Engineer: The target is the pyocin activator protein PrtN from Chromobacteriaceae, possibly just one domain of it. Its sequence is: MSKTEWLLMARYQTPSIPLATVCEEHFGLTEHEANRAASRNKLPVPTYRVGESKRSPRHIHINDLAALIDRRHAEAQRSWRTSQV

Our starting nanobody is: QVQLVESGGGLVQAGGSLRLSCAASGFTGPIALVYWYRQAPGKEREWVAAILTKTGQTRYADSVKGRFTISRDNAKNTVYLQMNSLKPEDTAVYYCNVVEVSKSRRLSEYWGQGTQVTVSA

Modelled complex:
Amino acid sequence: MSKTEWLLMARYQTPSIPLATVCEEHFGLTEHEANRAASRNKLPVPTYRVGESKRSPRHIHINDLAALIDRRHAEAQRSWRTSQV
Amino acid sequence: QVQLVESGGGLVQAGGSLRLSCAASGFTGPIALVYWYRQAPGKEREWVAAILTKTGQTRYADSVKGRFTISRDNAKNTVYLQMNSLKPEDTAVYYCNVVEVSKSRRLSEYWGQGTQVTVSA
Repeated sequence: MSKTEWLLMARYQTPSIPLATVCEEHFGLTEHEANRAASRNKLPVPTYRVGESKRSPRHIHINDLAALIDRRHAEAQRSWRTSQV
Repeated sequence: QVQLVESGGGLVQAGGSLRLSCAASGFTGPIALVYWYRQAPGKEREWVAAILTKTGQTRYADSVKGRFTISRDNAKNTVYLQMNSLKPEDTAVYYCNVVEVSKSRRLSEYWGQGTQVTVSA
């Protein structure tokens, strides 16, 4: 388990996180906007439904959220170093 | 009021063992993570071990793998660091660092006062 996964697990206490719980903080979207983006495959991580109904809540997996955070961090570090000439 | 009390430090000969305890009280939310750190004189504080309290998953610094074991007693709300095969380079003040998670999923970090471990040659 990566360091980022450890901190996310500490914060959310579950490996499968409701999209509504994280959409504003991690994606800058309201729940409605996040669900629309998910239905169009426009979110930066995969989503899945917990139940069989298309009305069941969408979730994201903590591994995918952690990978996204780490990628964005790595990209930001590279860009920041380049600007420090 | 949140309190963390480390205990179990002391003087021990190289090759010996000690068991450190971190007793936690006064928390209103679940404890999510516990870390052990150490700080030798003139050095920066370094991470030693971690436990994720819900799953029991553990991690260790390479310098202590196979020698140190972190564990938790849920009934006593206490975390332990079992230190075996101690070396003089393990000499440091050992601190527990507890991470609480609130209902709003905010993380709050707390530190103990530290307990001295001295390993003589």

Where is the site?

Analyst: It is a mostly helical patch near the target's N-terminus, including W6, L7, A10, R11 and the loop residue Q13. All structures and effects here are computed by comparing predicted interfaces, with nothing measured. Numbering is sequential along each chain, and every change is in the nanobody.

Engineer: Take L52R+S108T. L52 in CDR2 lies against target M1, W6 and M9, while S108 has no steady partner.

Analyst: The pair is expected to hurt. No reliable binding mode emerges; a charge may suit that greasy patch poorly.

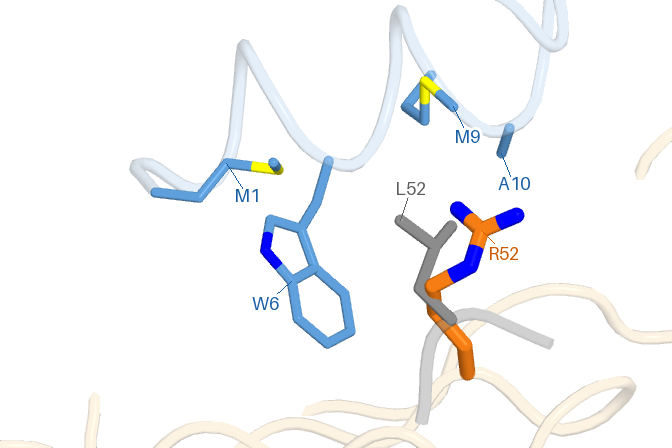
L52R beside target M1, W6, M9 and A10, with the old side chain gray, the new orange and target residues blue. Throughout, dashed lines are the polar contacts of just the one model drawn; a bond that most other predictions lack is treated as absent in the text.

Engineer: And T58I+R105S? T58 grazes target W6. R105 in CDR3 touches target R11, Y12 and T21, and its backbone hydrogen-bonds to R11.

Analyst: That is expected to hurt too. The placement becomes uncertain, perhaps because serine lacks arginine's reach.

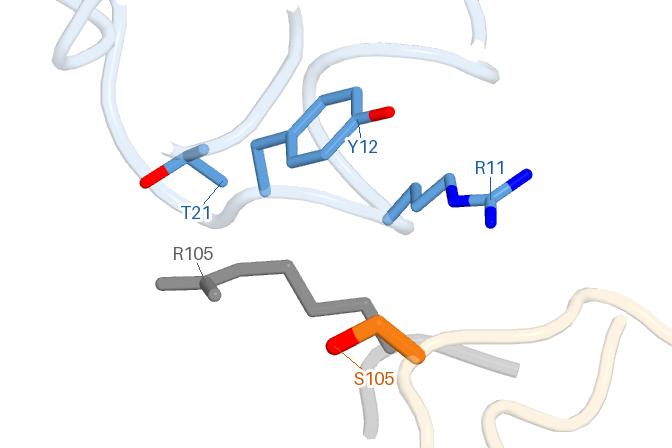
R105S near target R11, Y12 and T21.

Engineer: What about L52T+R105N, at two of those same contact positions?

Analyst: Again, it is expected to hurt. The complex is poorly defined, and either shorter side chain could leave target surface uncovered.

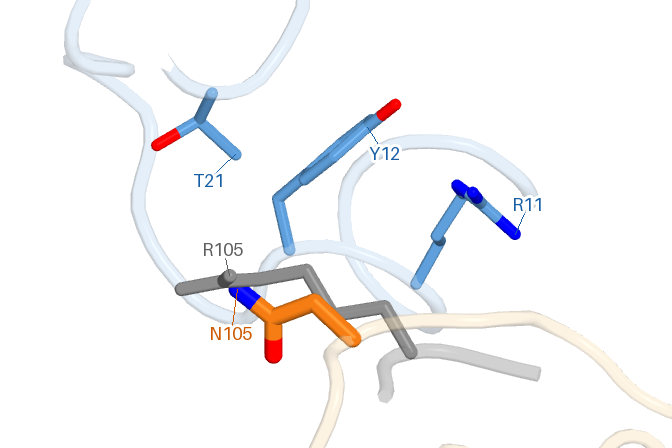
R105N near target R11, Y12 and T21.

Engineer: In CDR1, A32 touches target A10, and L33 touches W6 and A10. What does A32P+L33G do?

Analyst: The changes are expected to hurt, leaving no dependable fit. Glycine removes a hydrophobic side chain, and proline may distort the loop.

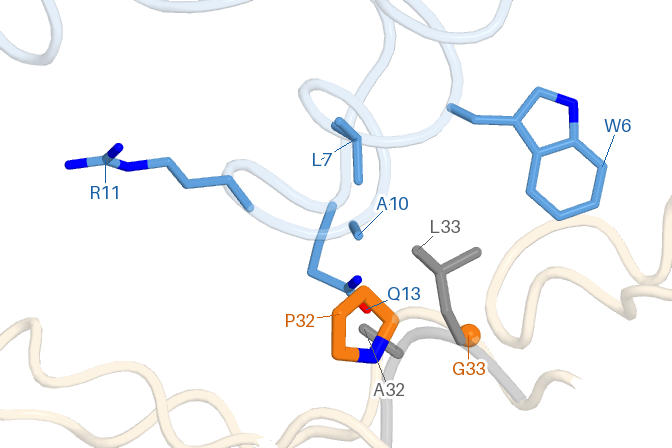
A32P+L33G overlaid on the earlier pose, with target W6, L7, A10, R11 and Q13.

Engineer: Consider Y35F+V101R. Y35 skims target L7, and V101 in CDR3 rests against R11 and Q13.

Analyst: This design is expected to help and becomes the running best. F35 meets target K3 and W6, while R101 keeps the Q13 contact and hydrogen-bonds to the backbone of A10 and R11. Nanobody L107 gains target L7, though K54 loses a backbone bond to Q13. Arginine plausibly suits the exposed carbonyls near a helix end, but either change could contribute.

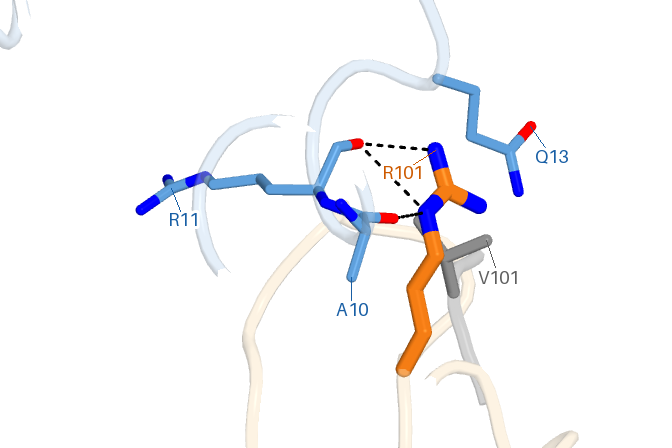
V101R with target A10, R11 and Q13.

Engineer: From there, F35K+L52M? F35 touches target K3 and W6, and L52 now covers W6, M9 and A10.

Analyst: Those are expected to hurt badly. The nanobody finds no convincing position, possibly because lysine brings positive charge near target K3.

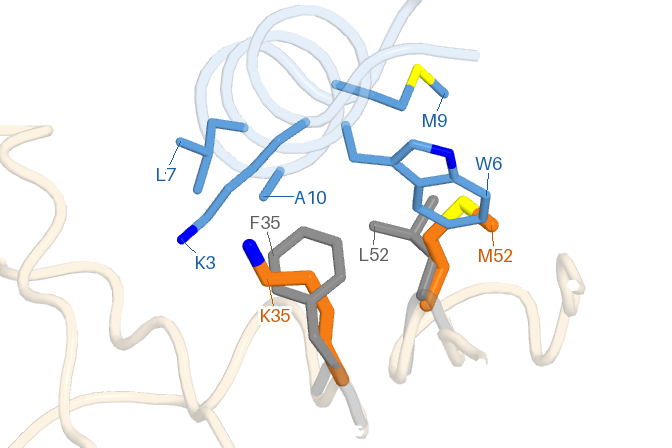
F35K+L52M overlaid on the earlier pose, with target K3, W6, L7, M9 and A10.

Engineer: How about F35L+V99Y? F35 has those same partners, and V99 only brushes target L7.

Analyst: They are expected to help greatly, giving a new running best. L35 makes no steady contact, but Y99 lies against L7 and hydrogen-bonds to target K3. That points to tyrosine's ring and hydroxyl as the likely source.

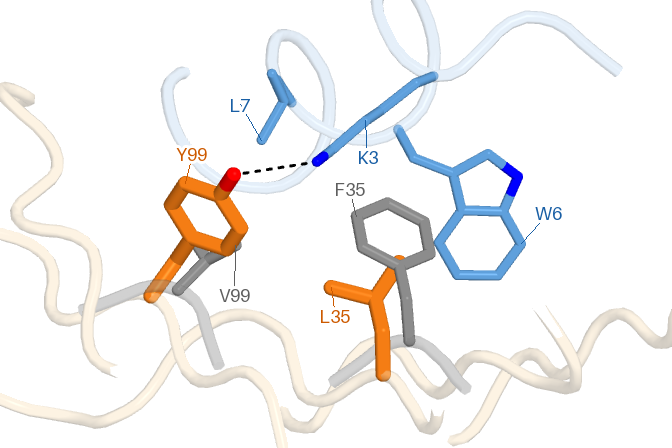
F35L+V99Y with target K3, W6 and L7.

Engineer: Try L33I+E109F. L33 contacts target W6 and A10, and E109 is at the edge of K3.

Analyst: Expect it to hurt a great deal. No trustworthy arrangement appears. Isoleucine's branching may fit poorly, or losing an acid near K3 may matter.

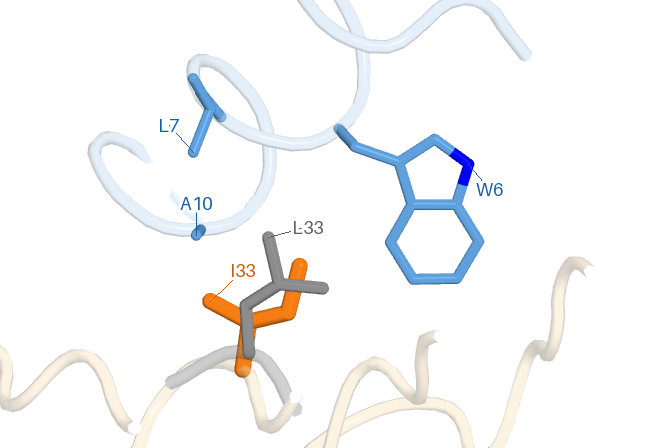
L33I beside target W6, L7 and A10.

Engineer: What of Y99V+R105N? Y99 engages target K3 and L7; R105 bonds to R11 and touches Y12.

Analyst: It is expected to hurt severely. The docking is unresolved, plausibly because two contact side chains shrink at once.

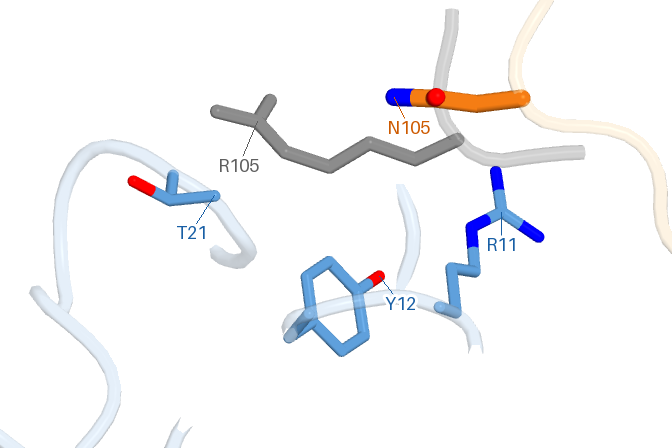
R105N with target R11, Y12 and T21.

Engineer: And K54I+R101V? Both old residues touch target Q13. K54 hydrogen-bonds to it, and R101 to the A10 and R11 backbone.

Analyst: The combination is expected to hurt. I54 still touches Q13 and V101 touches R11, but neither side chain can hydrogen-bond, a likely cost. Nanobody Y37 also loses a bond to target K3.

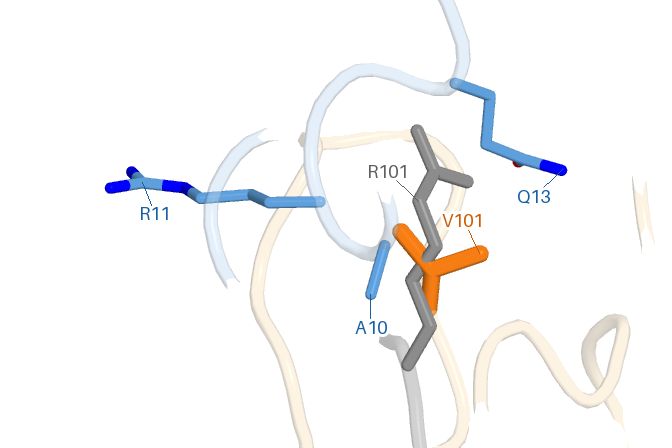
R101V with target A10, R11 and Q13.

Engineer: Then I51F+L107I. I51 hardly reaches target W6, while L107 spans L7, A10 and R11.

Analyst: This one is expected to hurt considerably, despite a new salt bridge from nanobody E109 to target K3. I107 misses L7, and F51 has no steady partner. Leucine's shape may fit better, or phenylalanine may disturb the nanobody itself.

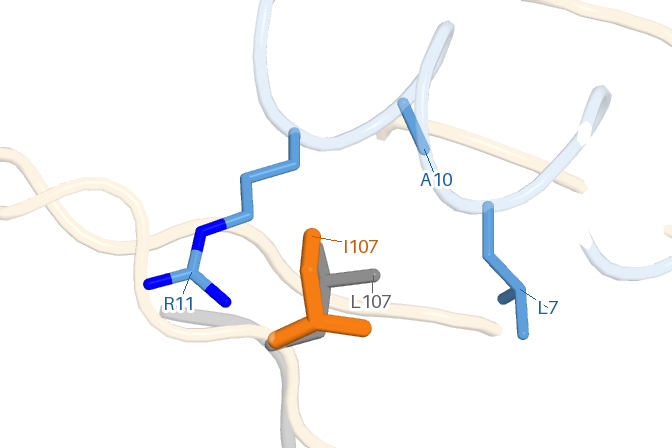
L107I against target L7, A10 and R11.

Engineer: What happens with I51R+Y99V, given I51's faint W6 contact and Y99's hold on K3 and L7?

Analyst: It is expected to hurt. R51 makes no lasting contact, and V99 keeps L7 but loses the K3 bond. Nanobody L35 now touches K3, apparently without compensating.

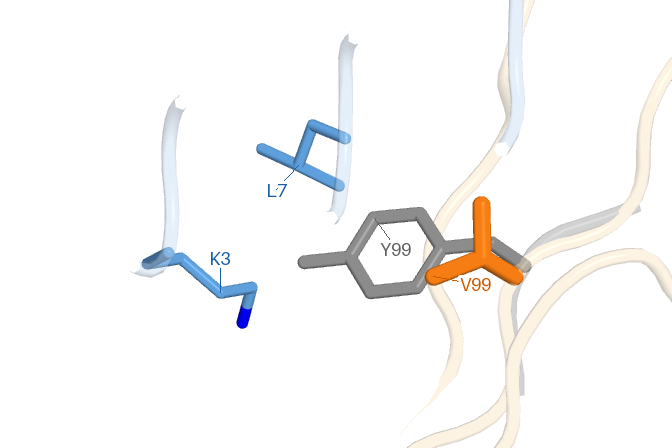
Y99V with target K3 and L7.

Engineer: Take N97V+Y99F+R101G+R105K. N97 grazes target K3; the others engage K3, L7 and the stretch from A10 to Q13.

Analyst: Together they are expected to hurt heavily. No clear pose remains. Losing Y99's hydroxyl and R101's side chain could explain it, but the four changes cannot be separated.

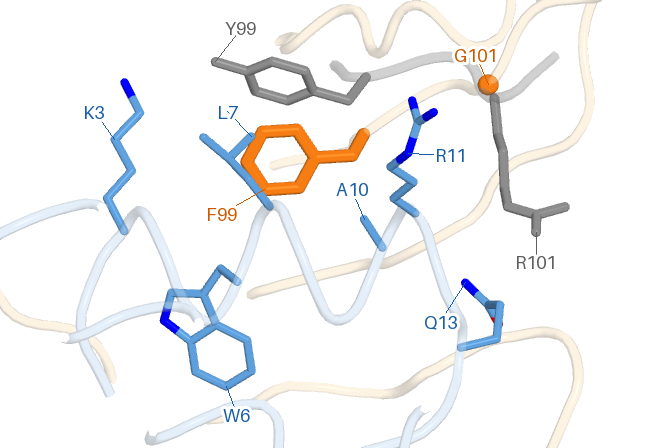
Y99F+R101G with target K3, W6, L7, A10, R11 and Q13.

Engineer: And K54Y+L107W? K54 bonds to target Q13, and L107 covers L7, A10 and R11.

Analyst: That pairing is expected to hurt sharply. Its placement is unreliable, perhaps because tryptophan is too bulky against the helix.

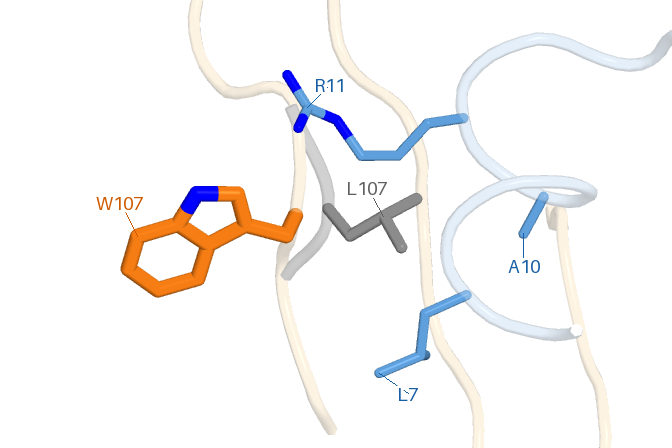
L107W overlaid on the earlier pose, with target L7, A10 and R11.

Engineer: How does A50Q+R101S fare? A50 touches target W6, and R101 holds A10, R11 and Q13.

Analyst: It is expected to hurt a lot. Q50 still meets W6, but S101 has no steady partner, and nanobody Y37 loses its K3 bond. Serine is probably too short to reach the target backbone.

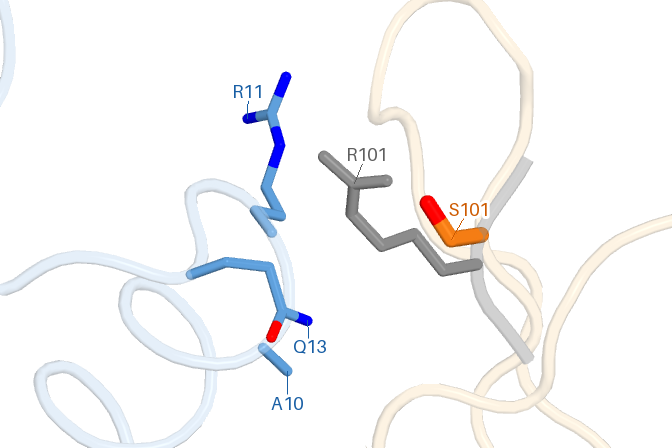
R101S near target A10, R11 and Q13.

Engineer: Consider K54W+T58L+R59V+Y99W. K54 bonds to target Q13, T58 skims W6, R59 touches M1 and W6, and Y99 engages K3 and L7.

Analyst: The set is expected to hurt substantially. W54 moves onto W6, M9 and A10, while nanobody L52 loses M9 and A10, and L33 loses W6. L58 has no steady contact, V59 keeps only W6, and W99 only L7. The large ring at 54 may displace useful leucine contacts.

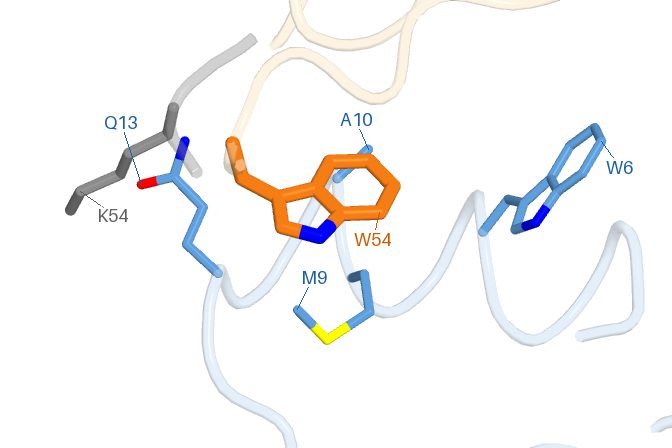
K54W with target W6, M9, A10 and Q13.

Engineer: What about L35F+K54Y+Q57V+S104A? L35 and S104 lack steady partners, K54 bonds to target Q13, and Q57 brushes W6 and M9.

Analyst: These are expected to help, making this the running best. F35 regains K3 and W6, Y54 lies against Q13, and nanobody L33 adds L7, though Y37 loses K3 and R59 loses M1. V57 only grazes W6, and A104 has no steady contact. Added hydrophobic contact may outweigh the lost hydrogen bonds, but no change is isolated.

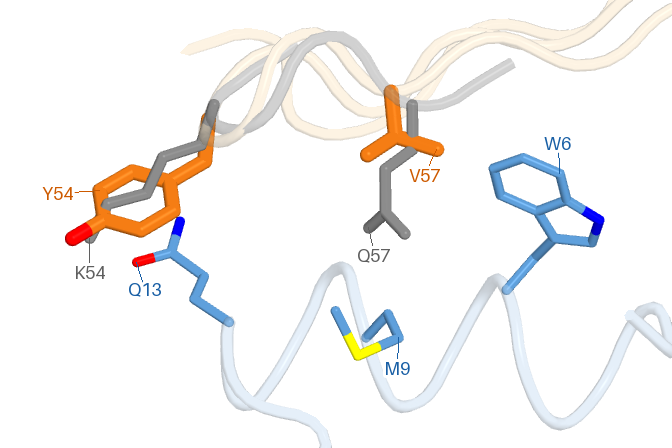
K54Y+Q57V with target W6, M9 and Q13.

Engineer: Which design is best overall?

Analyst: That last one, carrying Y35F+K54Y+Q57V+V99Y+V101R+S104A. It is predicted to be far better than the start, with moderate confidence in its interface: QVQLVESGGGLVQAGGSLRLSCAASGFTGPIALVFWYRQAPGKEREWVAAILTYTGVTRYADSVKGRFTISRDNAKNTVYLQMNSLKPEDTAVYYCNVYERSKARRLSEYWGQGTQVTVSA

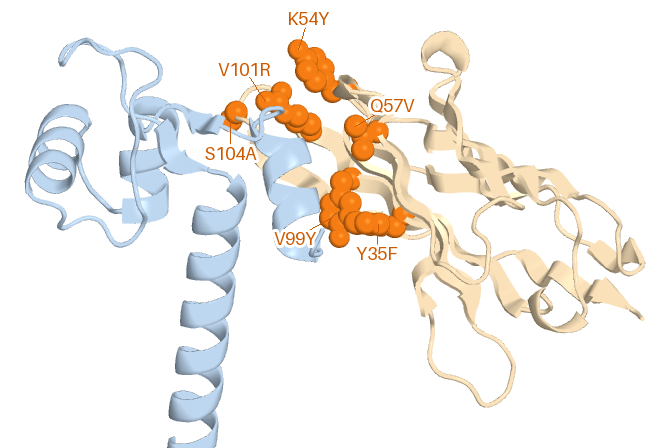
The final complex, with the target pale blue, the nanobody pale orange and side chains differing from the start as orange spheres.

Engineer: So what does this target want from a binder?

Analyst: The predictions favor hydrophobic cover over target W6, L7, M9 and A10: leucines at nanobody 33, 52 and 107, with small alanines at 32 and 50. They favor tyrosine at 99 against L7, although its K3 bond is absent from the final model. Arginine at 101 supplies bonds to the A10 and R11 backbone, and arginine at 105 reaches Y12. Phenylalanine at 35 and tyrosine at 54 fit the best design, though neither improves every combination.

They disfavor shortening 99, 101 or 105, positive charge at 35 or 52, isoleucine at 33 or 107, and tryptophan at 54, 99 or 107. Every design combines changes, so each single-position preference remains an inference.